# Changing a nanobody's interface with a helix-turn-helix regulator

The target is a helix-turn-helix transcriptional regulator from Marseilla massiliensis.

Target sequence: MNRPAVCTFFRRHTGKTLIEAVNARRISVAKNLLRRKDLPIQHVCFLSGFNDVPYFSRLFKRTEGIMPKEYRRREPCH

Starting nanobody, numbered sequentially: EVQLLESGGGLVQPGGSLRLSCAASGRTLRIYIMAWFRQAPGKERELVSEILFSGKTNYADSVKGRFTISRDNSKNTLYLQMNSLKPEDTAVYYCNAKGVRGGELVDYWGQGTLVTVSS

Computed backbone of the complex, before any changes:
């Protein structure tokens, strides 16, 4: 099965593209990592599976409605 | 689980050089952010240098141009080459690995190796 066919199959069974599902998982990991006040945004980006901080920040804002730094400021310190 | 063991510390004169090693066991270093930290007597532990998964390196301003971090994935070892050493570089040096397992941060530390820069 070539890459486009795999993407189509995944979308039919989950309602999402394969890339969208991967990015949703990465954002979920990023949200968890943002609970650490001492972890730089660059580390959050990298450890979540992204390799570009501006892209990560834009996708995070698109998904969560606010920037990673603002999300961190609103989360309880753990 | 990752276990980290530092070596290469010792007594050296100002202007001298040392190479620190951090041998890792359990898992490959290539999936972690690797770093060297140091702690001088009476001071807080501070970041010295780090190497990201991408290979990008960062250095504390106090060591730029004198220290070089590198990684040998075939030997599963992190290095810190320290040149032009100064008395203020005297500290215990720690190896650190940061990664993610099961969506949670994992943070591993070695026991440290002492570097003393003194006449």
């Amino acid at each position: 099965m070539n890459r486009p066919a795999v993407c189509t199959f995944f979308r039919r069974h989950t309602g999402k593209t394969l890339i969208e599902a991967v990015n949703a998982r990465r954002i979920s990991v990023a949200k968890n990592l943002l609970r650490r006040k001492d972890l730089p945004i660059q580390h959050v980006c990298f450890l979540s599976g992204f390799n570009d901080v501006p892209y990560f920040s834009r996708l995070f804002k698109r998904t969560e409605g606010i920037m990673p730094k603002e999300y961190r400021r609103r989360e309880p310190c753990h | 689980e990752v276990q980290l063991l530092e070596s290469g510390g010792g007594l050296v004169q100002p202007g001298g050089s040392l190479r620190l090693s951090c041998a890792a066991s359990g898992r490959t270093l290539r999936i972690y952010i690797m770093a060297w930290f140091r702690q001088a007597p009476g001071k807080e532990r501070e970041l010295v240098s780090e190497i990201l998964f991408s290979g990008k390196t960062n250095y504390a301003d106090s060591v730029k141009g004198r220290f070089t971090i590198s990684r040998d994935n075939s030997k599963n070892t992190l290095y810190l080459q320290m040149n032009s050493l100064k008395p203020e570089d005297t500290a215990v040096y720690y190896c650190n690995a940061k990664g993610v397992r099961g969506g949670e941060l994992v943070d591993y530390w070695g026991q440290g190796t002492l570097v003393t820069v003194s006449s």

All structures and binding changes here are predicted by computer rather than measured.

## Round 1: L52W

The starting nanobody is our first reference. L52W replaces its CDR2 residue Leu52, which rests against the target's Gln42 and Phe46. The variant's predicted binding parallels that of the reference, so Leu52 stays.

Trp52 also reaches the target's His43, while the binder's Ser54 meets Phe46 and its Asp107 forms a salt bridge with Arg36. Added contacts evidently need not improve a design.

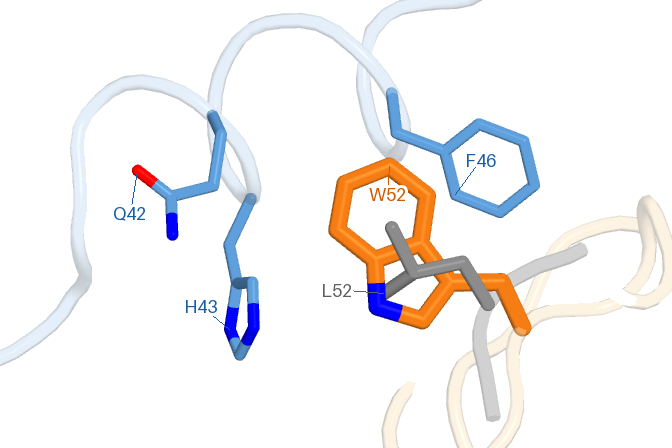
L52W beside the target's Gln42, His43 and Phe46, with the old side chain gray, the new one orange and target residues blue. Here and below, any dashes link polar atoms that lie close in one sampled model; only those that persist from model to model count as bonds in the text.

## Round 2: I33A, K56S, E104I

In CDR1, Ile33 packs against the target's His43 and Leu47, while Lys56 and Glu104 only graze its Gln42 and Asn32, respectively. Applied to the reference, I33A, K56S and E104I are predicted to strongly disfavor binding, and are dropped.

No reliable pose emerges. Lost packing at position 33 is a plausible cause, but the changes are not tested separately.

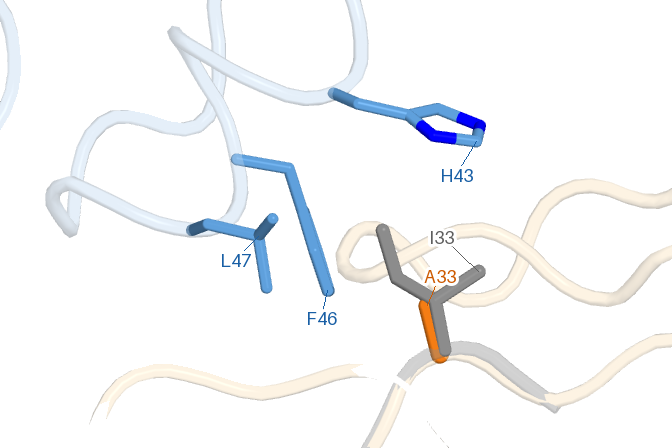
I33A laid onto the reference pose, with the target's His43, Phe46 and Leu47.

## Round 3: L52F

L52F puts a phenyl ring in place of the leucine touching the target's Gln42 and Phe46. The variant is predicted to bind more strongly and becomes the reference.

Phe52 adds contact with the target's His43, and the binder's Asn58 gains a hydrogen bond to Gln42. A flat ring may suit this partly aromatic helix surface, although tryptophan reached the same residues without benefit, so exact fit probably matters.

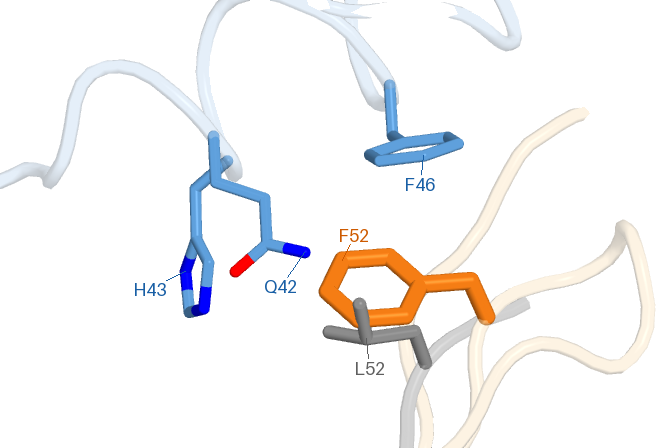
L52F with the target's Gln42, His43 and Phe46.

## Round 4: G103N

G103N adds a side chain to Gly103 in CDR3, whose backbone hydrogen-bonds to the target's Asn32. The variant's computed binding matches the reference's, and glycine is kept.

Asn103 preserves that bond, packs against the target's Val29 and Asn32, and hydrogen-bonds to its Arg25. These gains may be offset by the cost of burying a polar group or losing glycine's backbone freedom.

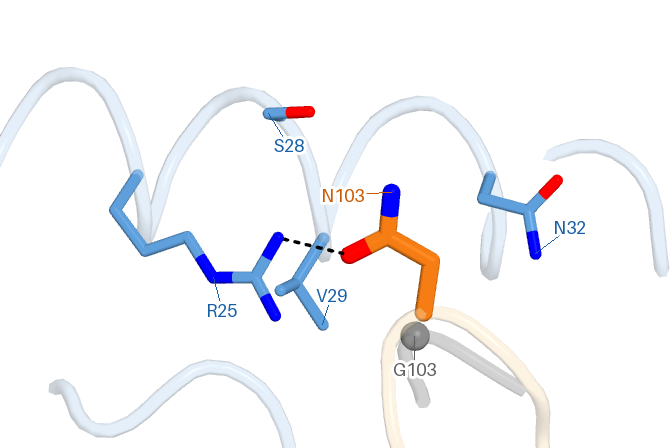
G103N with the target's Arg25, Ser28, Val29 and Asn32.

## Round 5: S54N

S54N enlarges Ser54, a CDR2 residue that just brushes the target's Phe46. Applied to the reference, it is predicted to be binding-neutral and is not adopted.

Asn54 does lie against Phe46, but a small polar group probably gains little there by itself.

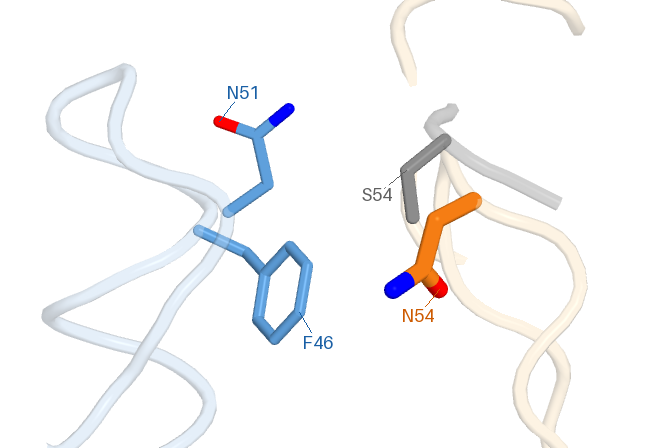
S54N with the target's Phe46 and Asn51.

## Round 6: V100A

V100A trims Val100 in CDR3, which nestles among the target's Val29, Leu33 and Leu47. The variant is expected to bind less strongly, so valine stays.

Ala100 loses Leu33 and scarcely reaches Val29 and Leu47. Valine's branched side chain likely fills a hydrophobic patch that alanine is too short to cover.

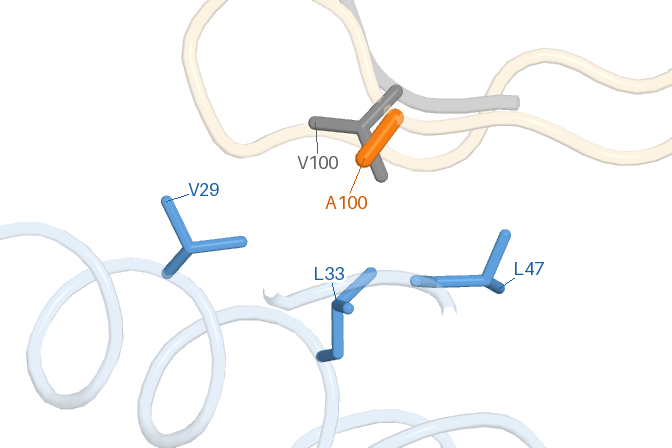
V100A with the target's Val29, Leu33 and Leu47.

## Round 7: I33L, F52L, N58Y

These changes replace Ile33, against the target's His43 and Leu47; Phe52, against its Gln42, His43 and Phe46; and Asn58, hydrogen-bonded to its Gln42. In predicted binding, the variant underperforms the reference and is set aside.

Leu33 keeps its partners, but Leu52 holds only Phe46 and Tyr58 makes no lasting contact. The binder's Glu104 also loses a hydrogen bond to Asn32, and its Leu105 leaves Arg36. Undoing round 3 probably contributes, though its share is unknown.

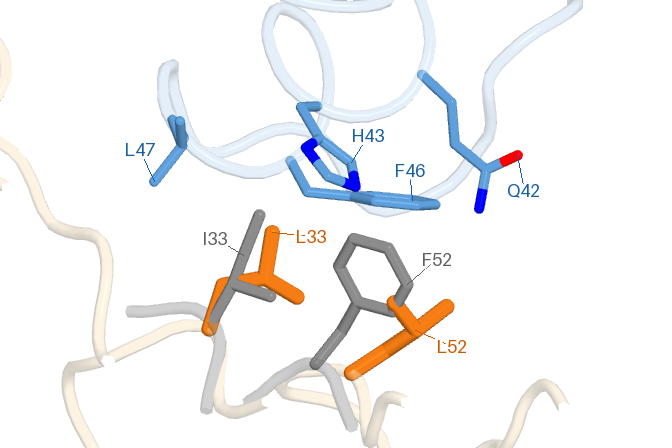
F52L and I33L with the target's Gln42, His43, Phe46 and Leu47.

## Round 8: F52W, S54N, D107E

Phe52 sits against the target's Gln42, His43 and Phe46, Ser54 grazes its Phe46, and Asp107 in CDR3 has no steady partner. Applied to the reference, F52W, S54N and D107E are predicted to favor binding. All three carry forward as the new reference.

Trp52 keeps the same partners, Asn54 packs on Phe46, and Glu107 forms a salt bridge with the target's Arg36. The binder's Ile31 and Ile33 gain contact with Phe46 and its Glu104 with Asn32, while Asn58 loses its bond to Gln42. Glutamate's longer reach may help, but since Trp52 and Asn54 were each neutral alone, the benefit could depend on the combination.

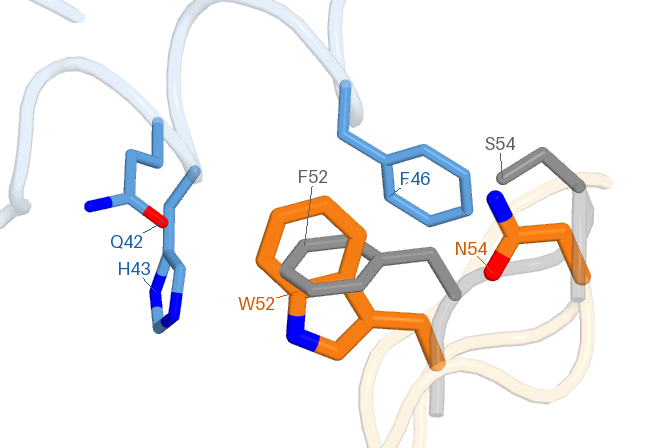
F52W and S54N with the target's Gln42, His43 and Phe46.

## Round 9: Y32S, G103M, L105V

In CDR1, Tyr32 lightly touches the target's Phe46 and Leu47. In CDR3, Gly103 bonds to the target's Asn32 and Leu105 rests on its Leu33 and Arg36. The variant changing all three is predicted to bind much less strongly and is discarded.

Ser32 contacts Phe46, and Met103 keeps the backbone bond while packing on the target's Ser28, Val29 and Asn32. However, Val105 trades Leu33 for Leu39, the binder's Val100 also loses Leu33, and its Ile31 leaves Phe46 and Leu47. This weakened hydrophobic packing may outweigh the additions.

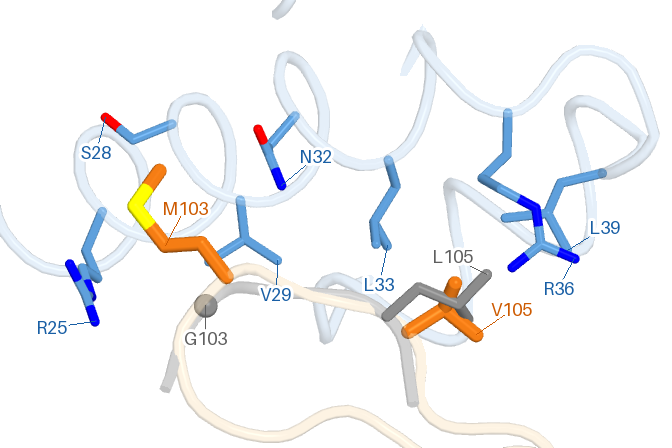
G103M and L105V with the target's Arg25, Ser28, Val29, Asn32, Leu33, Arg36 and Leu39.

## Round 10: I33H, E50Y, N54V

Ile33 now contacts the target's His43, Phe46 and Leu47, Glu50 in CDR2 hydrogen-bonds to its His43, and Asn54 lies on its Phe46. With I33H, E50Y and N54V, modelled binding falls far below the reference's, and none is kept.

The complex cannot be placed with confidence. A polar ring at 33 and a bulky replacement for the glutamate could both disrupt the fit around His43.

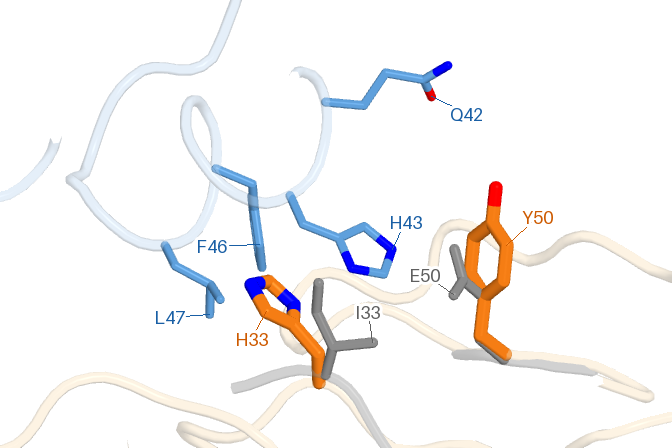
I33H and E50Y laid onto the reference pose, with the target's Gln42, His43, Phe46 and Leu47.

## Round 11: F53I

F53I replaces the CDR2 ring that packs against the target's Phe46. Applied to the reference, it is predicted to disfavor binding sharply, so Phe53 stays.

Ile53 hardly reaches Phe46. The binder's Ile31 and Ile33 lose that residue too, and Ile31 also loses Leu47. Hydrophobicity alone seems insufficient: the ring probably both meets Phe46 and supports neighboring CDR1 contacts.

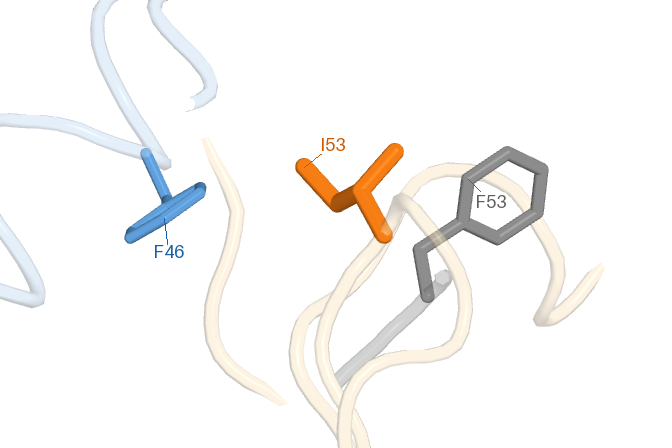
F53I with the target's Phe46.

## Round 12: I31L, I33H, E50Y

I31L alters a CDR1 residue lying on the target's Phe46 and Leu47, while I33H and E50Y again replace binder residues touching His43. The variant is expected to bind far less strongly, and the reference stands.

There is no dependable pose. The pair shared with round 10 is the likely cause, though neither change is isolated.

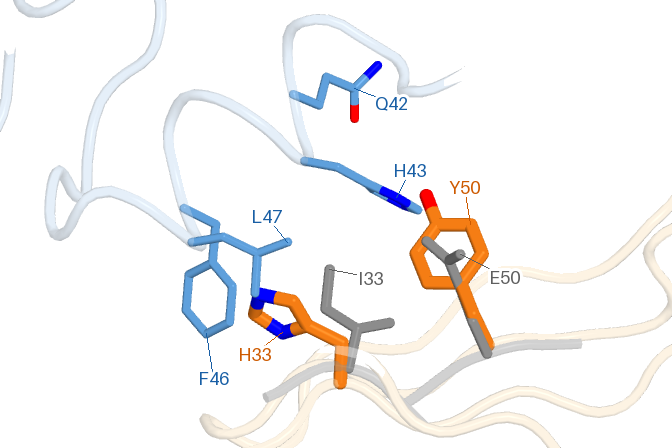
I33H and E50Y overlaid on the reference pose, with the target's Gln42, His43, Phe46 and Leu47.

## Round 13: I33A, G103V, L105I

These changes affect Ile33 on the target's His43, Phe46 and Leu47, Gly103 at its Asn32, and Leu105 on its Leu33 and Arg36. The variant's predicted binding greatly underperforms the reference's, and it is dropped.

The pose is too uncertain to read. I33A recurs from round 2, casting suspicion on it, but side chains that branch near the backbone might also distort CDR3.

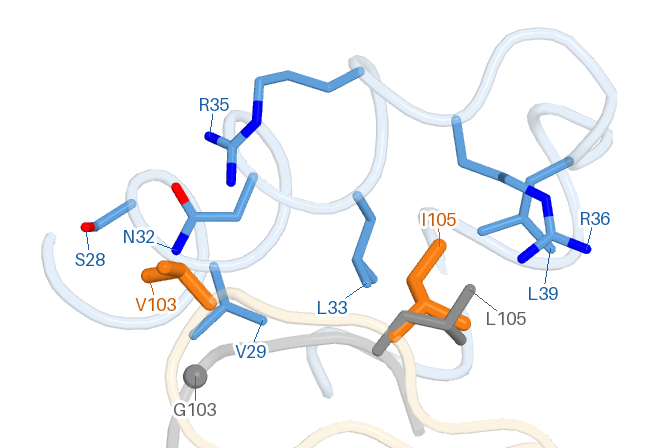
L105I and G103V laid onto the reference pose, with the target's Ser28, Val29, Asn32, Leu33, Arg35, Arg36 and Leu39.

## Round 14: I31L, N54F, G103L

Ile31 touches the target's Phe46 and Leu47, Asn54 its Phe46, and Gly103 its Asn32. Applied to the reference, I31L, N54F and G103L are computed to disfavor binding and are not retained.

Leu31 only skims the target's Phe46, Leu47 and Gly49, and Phe54 barely meets Phe46. Leu103 keeps the backbone bond and reaches Ser28 and Val29, but the binder's Glu104 stops packing on Asn32. Looser contact around Phe46 may explain the loss.

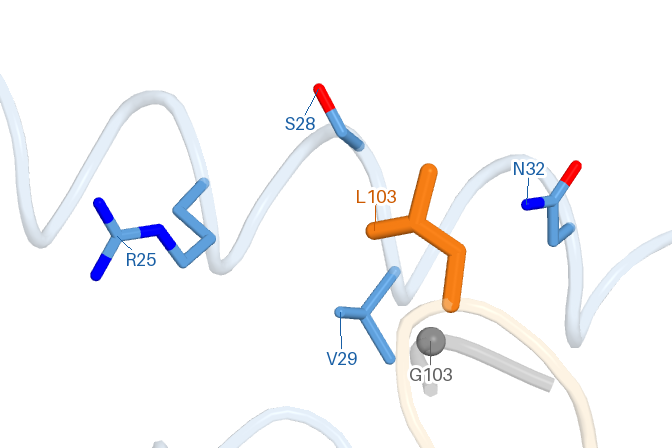
G103L with the target's Arg25, Ser28, Val29 and Asn32.

## Round 15: I31W

I31W puts a large ring where Ile31 packs against the target's Phe46 and Leu47. The variant is predicted to bind less strongly, so isoleucine remains.

Trp31 retains only a glancing contact with Leu47. Since leucine also sat loosely here, isoleucine's shape probably matters more than hydrophobic bulk.

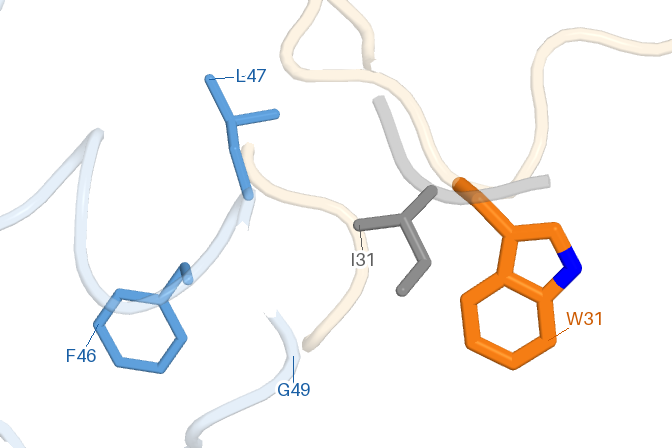
I31W with the target's Phe46, Leu47 and Gly49.

## Round 16: I31R, F53N, E104P

Ile31 lies on the target's Phe46 and Leu47, and Phe53 on its Phe46. Glu104 packs against and hydrogen-bonds to the target's Asn32, and forms a salt bridge with its Arg35. With all three replaced, predicted binding trails the reference by a wide margin, and the variant is discarded.

Arg31 touches the target's Phe46 and Gly49 and hydrogen-bonds to its Asn51, but gives up Leu47. Asn53 scarcely meets Phe46, and Pro104 has no stable partner. Losing the Phe53 ring echoes round 11, and losing the acidic group may add to the cost.

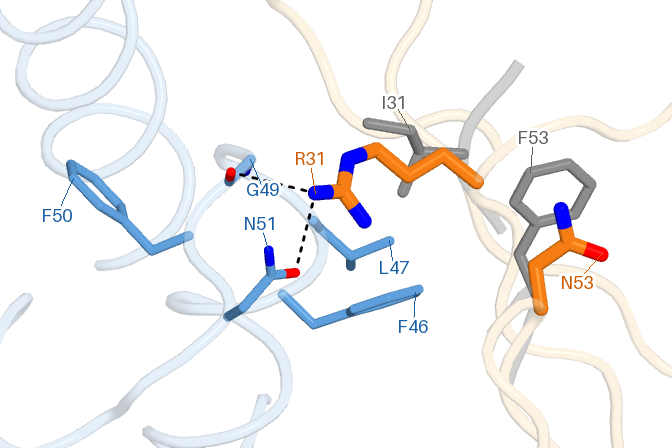
I31R and F53N with the target's Phe46, Leu47, Gly49, Phe50 and Asn51.

## Round 17: W52Y

W52Y exchanges the ring resting on the target's Gln42, His43 and Phe46. Applied to the reference, it is predicted to disfavor binding, and Trp52 stays.

Tyr52 keeps those partners and hydrogen-bonds to Gln42 and His43, which the binder's Lys98 now also touches. However, the binder's Ile31 and Ile33 lose Phe46, and its Val100 loses Val29. The new bonds may come with a shift that spoils packing elsewhere.

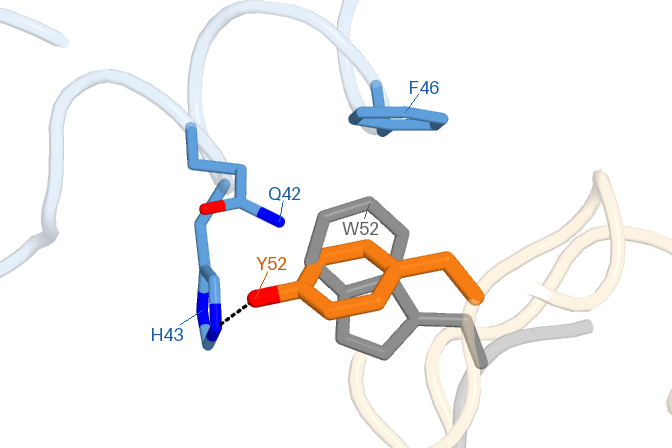
W52Y with the target's Gln42, His43 and Phe46.

## What this target wants from a binder

The best design is the round 8 variant, which differs from the start by L52W, S54N and D107E. It is predicted to bind far better than the starting nanobody, with moderate confidence in the modelled interface.

Final sequence: EVQLLESGGGLVQPGGSLRLSCAASGRTLRIYIMAWFRQAPGKERELVSEIWFNGKTNYADSVKGRFTISRDNSKNTLYLQMNSLKPEDTAVYYCNAKGVRGGELVEYWGQGTLVTVSS

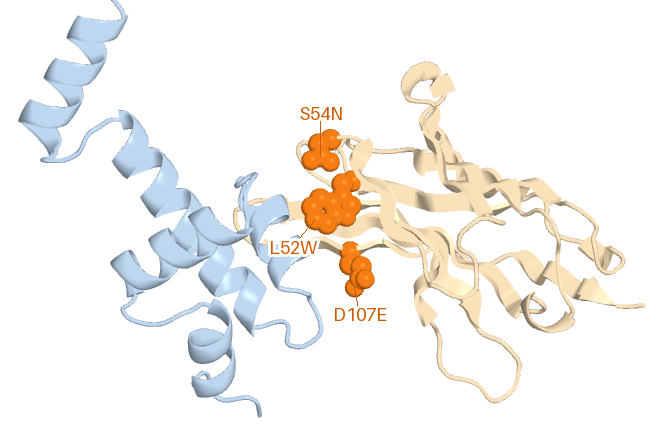
The final complex, with the target pale blue, the binder pale orange and side chains that differ from the start as orange spheres.

The predictions favor close packing on the target helix bearing Gln42, His43, Phe46 and Leu47. The binder supplies isoleucines at 31 and 33, phenylalanine at 53, and phenylalanine or, in the final combination, tryptophan at 52. Val100 and Leu105 extend the hydrophobic cover to the target's Leu33. Single changes support Ile31, Phe53 and Val100 most directly, whereas Ile33 and Leu105 were changed only in groups.

Around this core, the favored design pairs Glu50 with the target's His43, Glu104 with its Asn32 and Arg35, and Glu107 with its Arg36, though none of these is tested alone. Position 103 bonds to the target's Asn32 through its backbone, and glycine suffices.

The predictions argue against shrinking position 100, removing the ring at 53, and placing tryptophan at 31 or tyrosine at 52. More tentatively, they disfavor replacing Ile33 or Glu50. Across these rounds, new hydrogen bonds do not appear to compensate for lost hydrophobic packing.